Biochemist: This site on a bacterial molybdenum carrier mixes leucines and a glycine-rich loop with glutamines and charged side chains. How does a binder cover the greasy parts while satisfying the polar groups among them?

The target is: MSGGQTGADRAALDWAMVMEIEHGGWCPQGRRAEDGIIPTCYHLQETPSSAYAQRTEWNIRDSDATVILSLSSLLGGGTLLTQQLAQQIEKPWIHLHAGMGIQNGAAHLHQFVSQFSIKVLNIAGPRQSEEPTIGEFLTQVMNTAFTRND

The starting minibinder, 80 residues long, is: RKRKYSLSEDGVALFDKNGNRLSKEQTIALFSLGDDAMEDARDAGDMEKFRLYKYMFNSHSIGDFDTYTELLDIAVEEAQ

Structural biologist: All structures and binding changes here come from computation, not lab measurement. The binder's first helix runs from target Glu90, past Leu85 and Leu81, to Arg127 and Arg32. Its second helix meets the glycine-rich loop and target Leu80, and its third reaches target Gln84. Each mutant is built on the running best and compared with it.

Biochemist: What does K2S/K17E/D40E/R51E do?

Structural biologist: It is predicted to bind better and becomes the running best. None of these positions, in loops and the first two helices, keeps contact with the target before or after. The binder becomes more negative, but the contacts don't explain the gain.

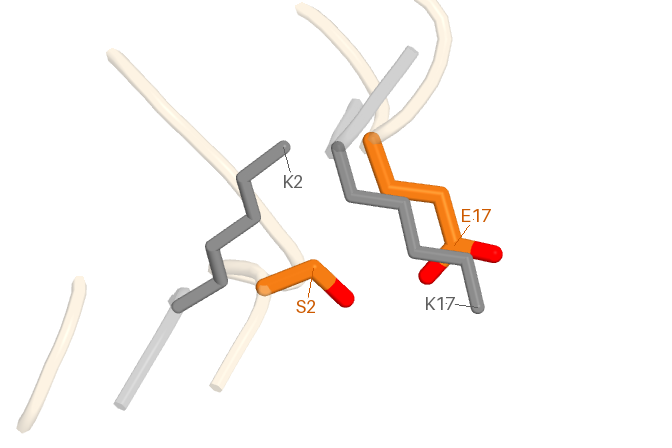
K2S and K17E, with old side chains gray and new ones orange; target residues, blue in close-ups, are too distant to appear here. These views use one predicted model apiece and draw its polar contacts as dashes; a bond that most other predictions lack is treated as absent in the text.

Biochemist: And K4R/T27V/S32A/D43E?

Structural biologist: Predicted affinity is far lower, with no reliable binding arrangement. In the first helix, Thr27 had rested against target Gln88 and Asp43 had paired with target Arg32, while Ser32 only grazed the surface. Removing hydroxyls or lengthening the acid might disturb that fit, but no edit is isolated.

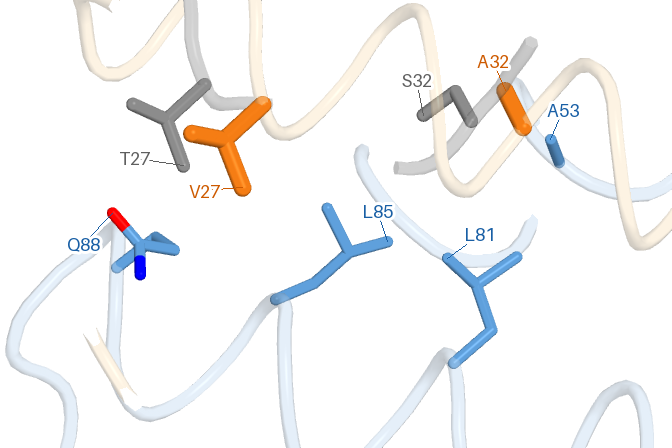
T27V and S32A, with target Ala53, Leu81, Leu85 and Gln88.

Biochemist: How about D35Y/H60V?

Structural biologist: The predicted effect is negative. Tyr35, in the first helix, keeps aspartate's contact with target Leu81 and adds Gly77 and Gly78. Val60, in the second, still touches target Leu80. Binder Asp36 gains contacts and Met38 loses its own. The added contacts don't explain the decline, and either edit could be responsible.

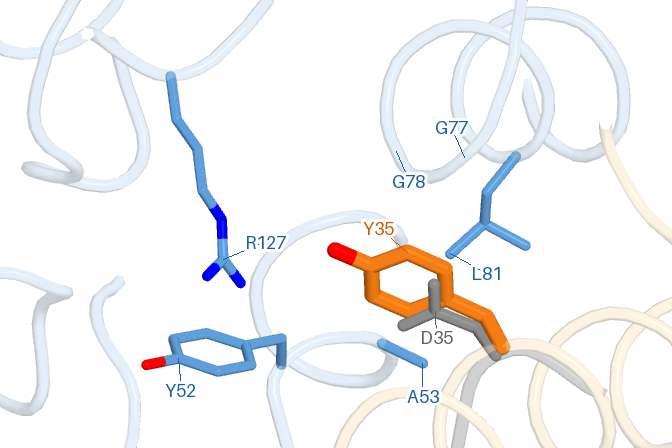
D35Y, with target Tyr52, Gly77, Gly78 and Leu81.

Biochemist: What happens with R21K/I62T?

Structural biologist: It is predicted to bind far worse. Binder loop position 21 stays clear of the target. In the second helix, Ile62 brushed target Leu74, and threonine loses that touch. A hydrophobic group may matter there, though so faint a contact hardly explains so large a drop.

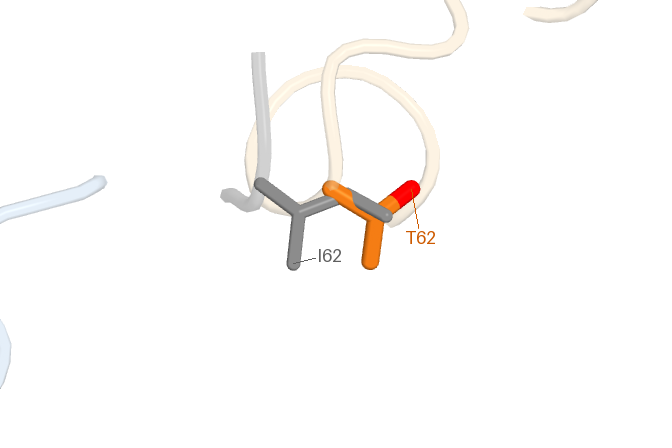
I62T, with the old binder overlaid on the new pose and no target residue near enough to draw.

Biochemist: And K24L/I28V/D35G/S61A?

Structural biologist: That is computed to be strongly unfavorable, and the binder can't be placed reliably. Ile28 had nestled against target Glu57, Leu85 and Gln88, and Ser61 had hydrogen-bonded to the backbone of target Leu75. Valine is shorter, alanine lacks the hydroxyl, and glycine can destabilize a helix, so several losses may combine.

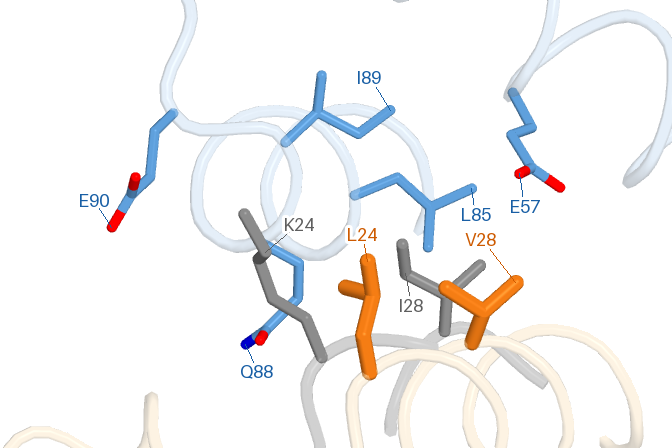
I28V and K24L overlaid on the earlier pose, with target Glu57, Leu85, Gln88 and Glu90.

Biochemist: What about V12N/R42K?

Structural biologist: It is predicted to diminish binding sharply, leaving no trustworthy pose. The binder's loop residue Val12 had touched target Gln87 and bonded through its backbone to Gln88. Lys42 preserves the positive charge that sat near target Arg127, so I suspect the polar asparagine more, though that is inference.

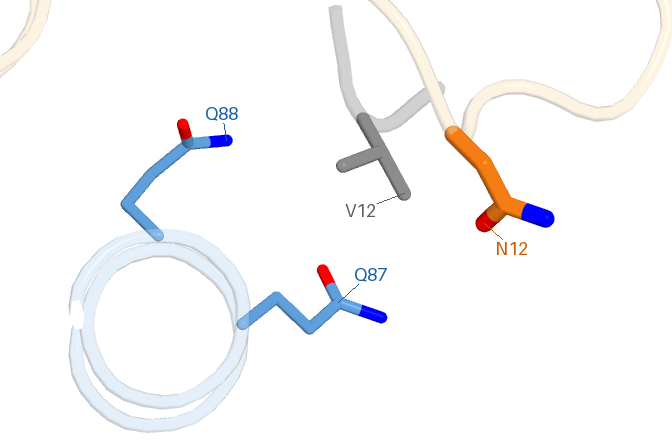
V12N overlaid on the earlier pose, with target Gln87 and Gln88.

Biochemist: How does R1M/R21K/D35F/L52K fare?

Structural biologist: Predicted affinity is higher, and all four edits join the running best. Only position 35 touches the target, where phenylalanine covers Gly77 and Gly78 as well as Leu81. Glycines leave their backbone exposed, so a flat, nonpolar ring plausibly suits this patch better than a carboxylate. Binder Asp36 gains a hydrogen bond to target Ala53's backbone, and binder Phe57 and Asn58 gain contacts, while Met38 and His60 lose some.

Tyrosine reached the same patch, so its hydroxyl or the accompanying H60V may have been the earlier cost. R21K's presence here also points toward I62T as the problem in that pair.

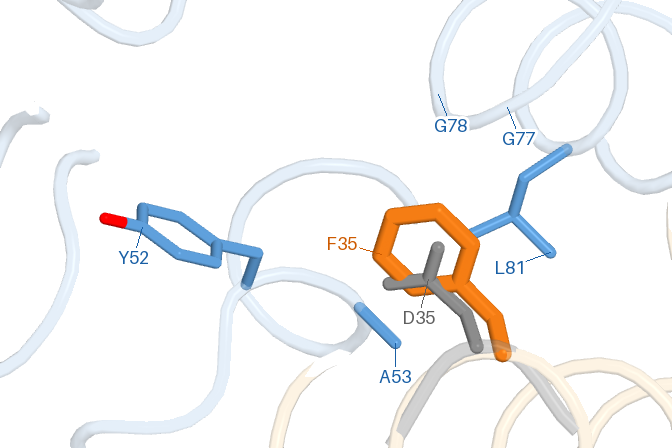
D35F, with target Tyr52, Ala53, Gly77, Gly78 and Leu81.

Biochemist: And A13T/A75V?

Structural biologist: The predicted effect is positive, so both are carried forward. Neither the loop position nor the third-helix position contacts the target. Binder Asp36 now settles against target Ala53, which could reflect an indirect adjustment, but the cause is unclear.

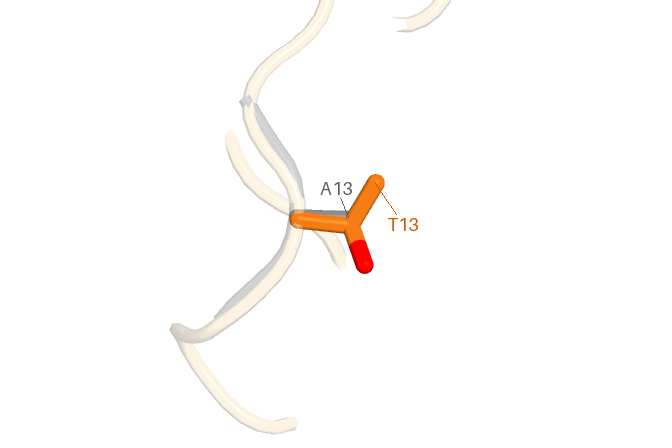
A13T, with no target residue near enough to draw.

Biochemist: What does I28L/S32N/H60N/Y68F do?

Structural biologist: It is predicted to bind much worse, and the binder shifts. In the running best, His60 and Tyr68 both hydrogen-bond to target Gln84. Both bonds vanish, as do binder Val12's backbone bond to target Gln88 and binder Lys24's salt bridge to target Glu90. Leu28 also lets go of target Gln88. The new asparagines bond to the target's backbone, apparently without compensating.

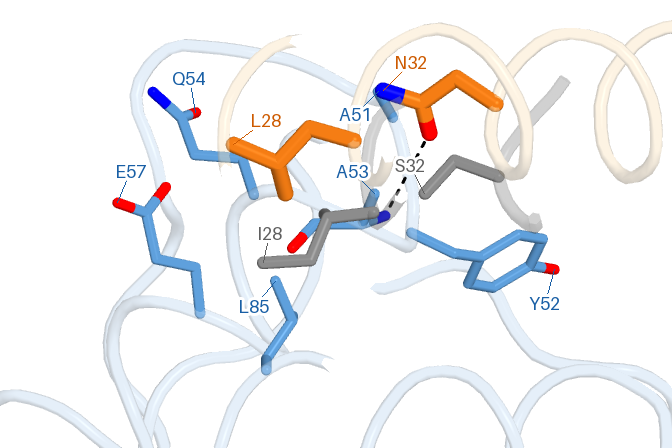
I28L and S32N, with the old binder overlaid on the new pose, beside target Ala53, Glu57 and Leu85.

Biochemist: How about F31L/S32M/F35Y/H60P?

Structural biologist: That is computed to be highly unfavorable. In the first helix, Leu31 and Met32 touch more of the target, and Tyr35 covers the same patch as phenylalanine. But Pro60 abandons target Gln84, and binder Phe57 leaves target Leu80. Proline lacks a backbone amide hydrogen and may distort the second helix, though the other edits could contribute.

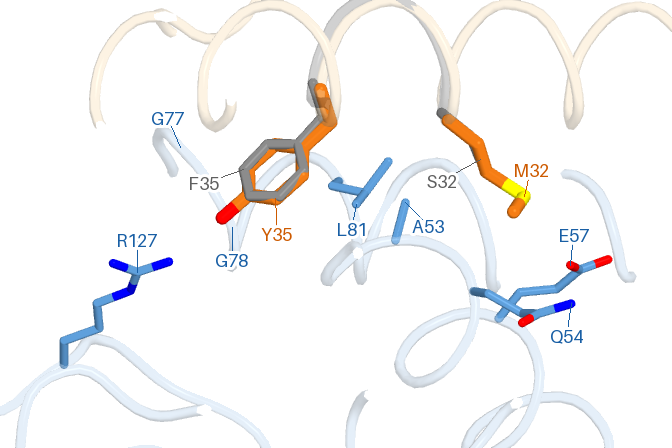
F35Y and S32M, with target Ala53, Glu57, Gly77, Gly78 and Leu81.

Biochemist: And K24R/D43N/F57R/Y68F?

Structural biologist: Predicted affinity is much lower. Arg24 keeps the salt bridge to target Glu90, but neutral Asn43 loses the one to target Arg32. Arg57 bonds to target Gly77's backbone while giving up the ring's contacts with Leu80 and Leu81, and Phe68 has no hydroxyl for target Gln84. Any of those losses could matter.

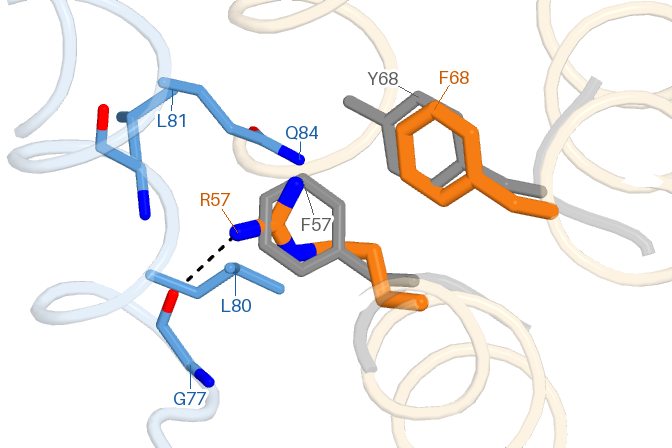
F57R and Y68F, with target Gly77, Leu80, Leu81 and Gln84.

Biochemist: What happens with S32V/E39Q/F57S/H60N?

Structural biologist: The predicted effect is strongly negative, and no dependable complex emerges. The edits remove the binder charge that paired with target Arg127, the ring that covered target Leu80 and Leu81, and the histidine that bonded to target Gln84. Serine is probably too small and polar for those leucines, but its share is unknown.

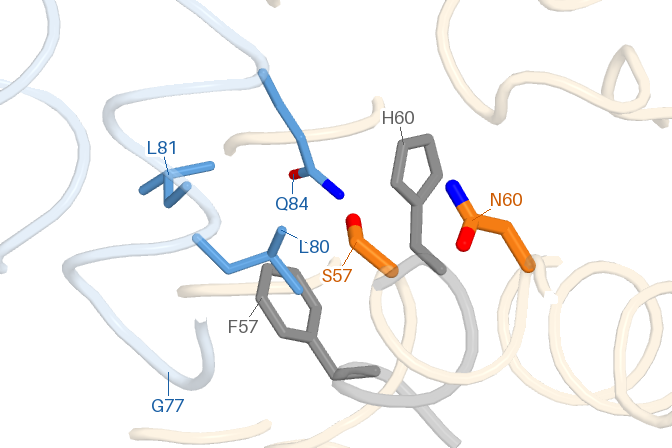
F57S and H60N overlaid on the earlier pose, with target Gly77, Leu80, Leu81 and Gln84.

Biochemist: What about F31W/D36F/R42P/F57L?

Structural biologist: It is predicted to diminish binding greatly, again with the pose unresolved. Tryptophan may crowd the space Phe31 occupied beside target Gln84, and Phe36's side chain cannot bond to target Ala53. Proline could also disrupt the first helix, while Leu57 offers the target's leucines less surface.

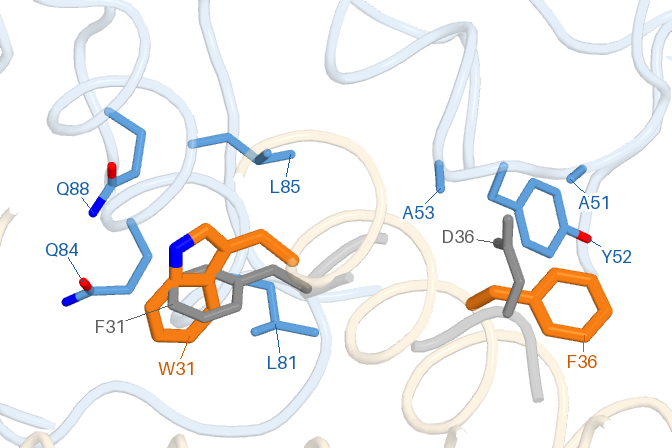
F31W and D36F, with target Ala51, Ala53, Gln84 and Leu85.

Biochemist: And F31L/N58T?

Structural biologist: This mutant is predicted to bind far worse. Leu31 still touches target Gln84 and adds Leu85, yet binder His60 and Tyr68 both lose their bonds to that glutamine. In the second helix, Asn58 had lain against target Gly76 and bonded to Gly77's backbone, whereas threonine merely skims the loop. The lost hydrogen bonds are a plausible cause, and either edit might disturb them.

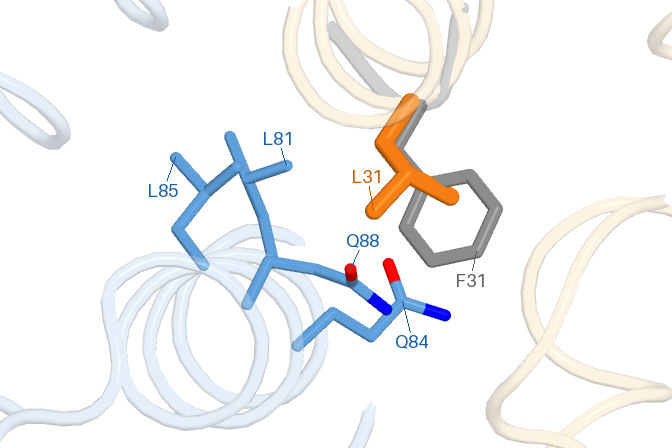
F31L, with target Leu81, Gln84, Leu85 and Gln88.

Biochemist: How does K24E/F35W fare?

Structural biologist: It is computed to be unfavorable. Trp35 retains the patch and extends to target Tyr52 and Ala53. Glu24 touches target Gln88 but forfeits the salt bridge to Glu90. The charge reversal may outweigh the added surface, or the larger ring may fit less well.

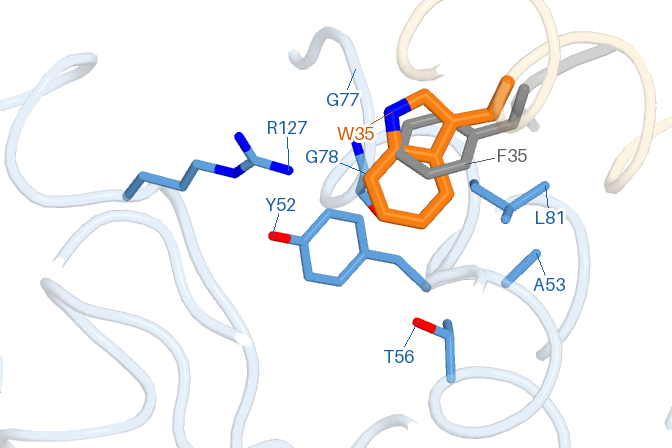
F35W, with target Tyr52, Ala53, Gly77, Gly78 and Leu81.

Biochemist: What does D36L/R42Y do?

Structural biologist: Predicted affinity is lower. Asp36 had touched target Ala51 and Ala53 and bonded to the latter's backbone; leucine only brushes Ala51. Tyr42 removes a like charge near target Arg127 but makes no lasting contact. Any relief from repulsion seems too small to repay the lost bond.

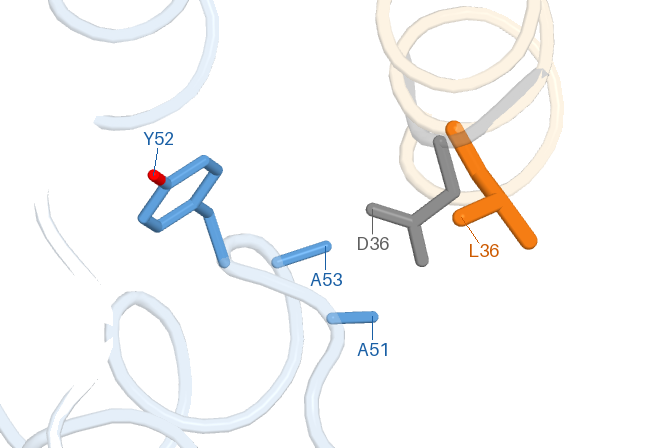
D36L, with target Ala51, Tyr52 and Ala53.

Biochemist: And F31L/D36R/E39Q/H60Y?

Structural biologist: The predicted effect is negative. Leu31 spreads onto target Leu85 and Gln88, and the other new side chains all touch the target. However, Arg36 loses the bond to target Ala53, Gln39 the salt bridge to target Arg127, and Tyr60 the bond to target Gln84. Surface contact appears a poor substitute for those polar pairings.

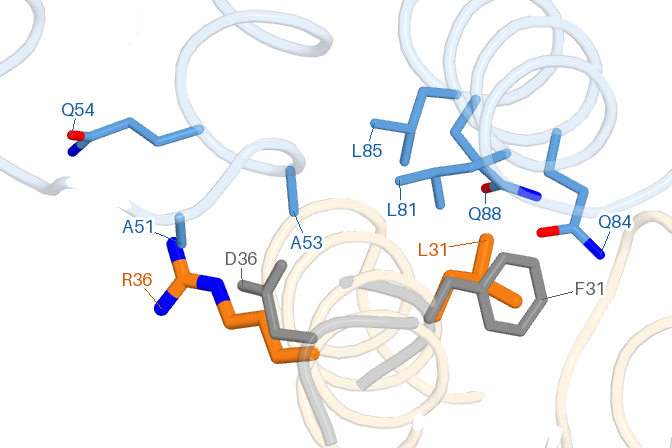
F31L and D36R, with target Ala51, Ala53, Gln84, Leu85 and Gln88.

Biochemist: How about D36V/S61L?

Structural biologist: It is predicted to bind worse. Leu61, in the second helix, meets target Leu74, Leu75 and Leu80 but sacrifices serine's bond to Leu75's backbone. Val36 scarcely reaches the target's alanines. Binder Arg42 gains a salt bridge with target Glu34, but both edits remove a partner for the target's backbone, which probably costs more.

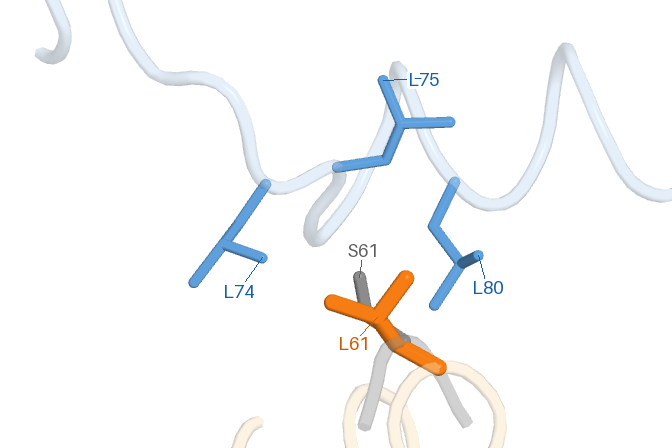
S61L, with target Leu74, Leu75 and Leu80.

Biochemist: Which design comes out best overall?

Structural biologist: The one combining K2S/K17E/D40E/R51E, R1M/R21K/D35F/L52K and A13T/A75V. It is predicted to bind far better than the start, with a confidently modelled interface, although Phe35 is its only edited residue touching the target.

Its sequence is: MSRKYSLSEDGVTLFDENGNKLSKEQTIALFSLGFDAMEEARDAGDMEKFEKYKYMFNSHSIGDFDTYTELLDIVVEEAQ

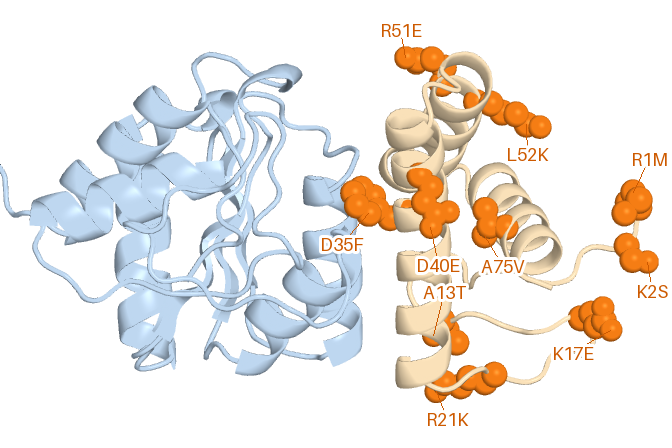
The final complex, with the target pale blue, the binder pale orange and side chains that differ from the start as orange spheres.

Biochemist: So what does this target want from a binder?

Structural biologist: The predictions favor a hydrophobic center: binder Phe35 over target Gly77, Gly78 and Leu81, Phe57 against target Leu80 and Leu81, Ile28 against target Leu85, and Phe31 beside target Gln84. At the edge, they favor Ile62 by target Leu74.

Around that center, they favor short polar side chains that bond to exposed backbone, with binder Asp36, Asn58 and Ser61 meeting target Ala53, Gly77 and Leu75, respectively. Binder His60 and Tyr68 bond to target Gln84, and binder Val12's backbone to target Gln88. Complementary charges line the rim, where binder Lys24, Glu39 and Asp43 pair with target Glu90, Arg127 and Arg32.

Because the edits came in groups, each position's role remains an inference. Still, the predictions argue against trading those polar partners for greasy bulk, removing the paired charges, replacing the binder's rings at 31 and 57, or putting proline or glycine into the contacting helices.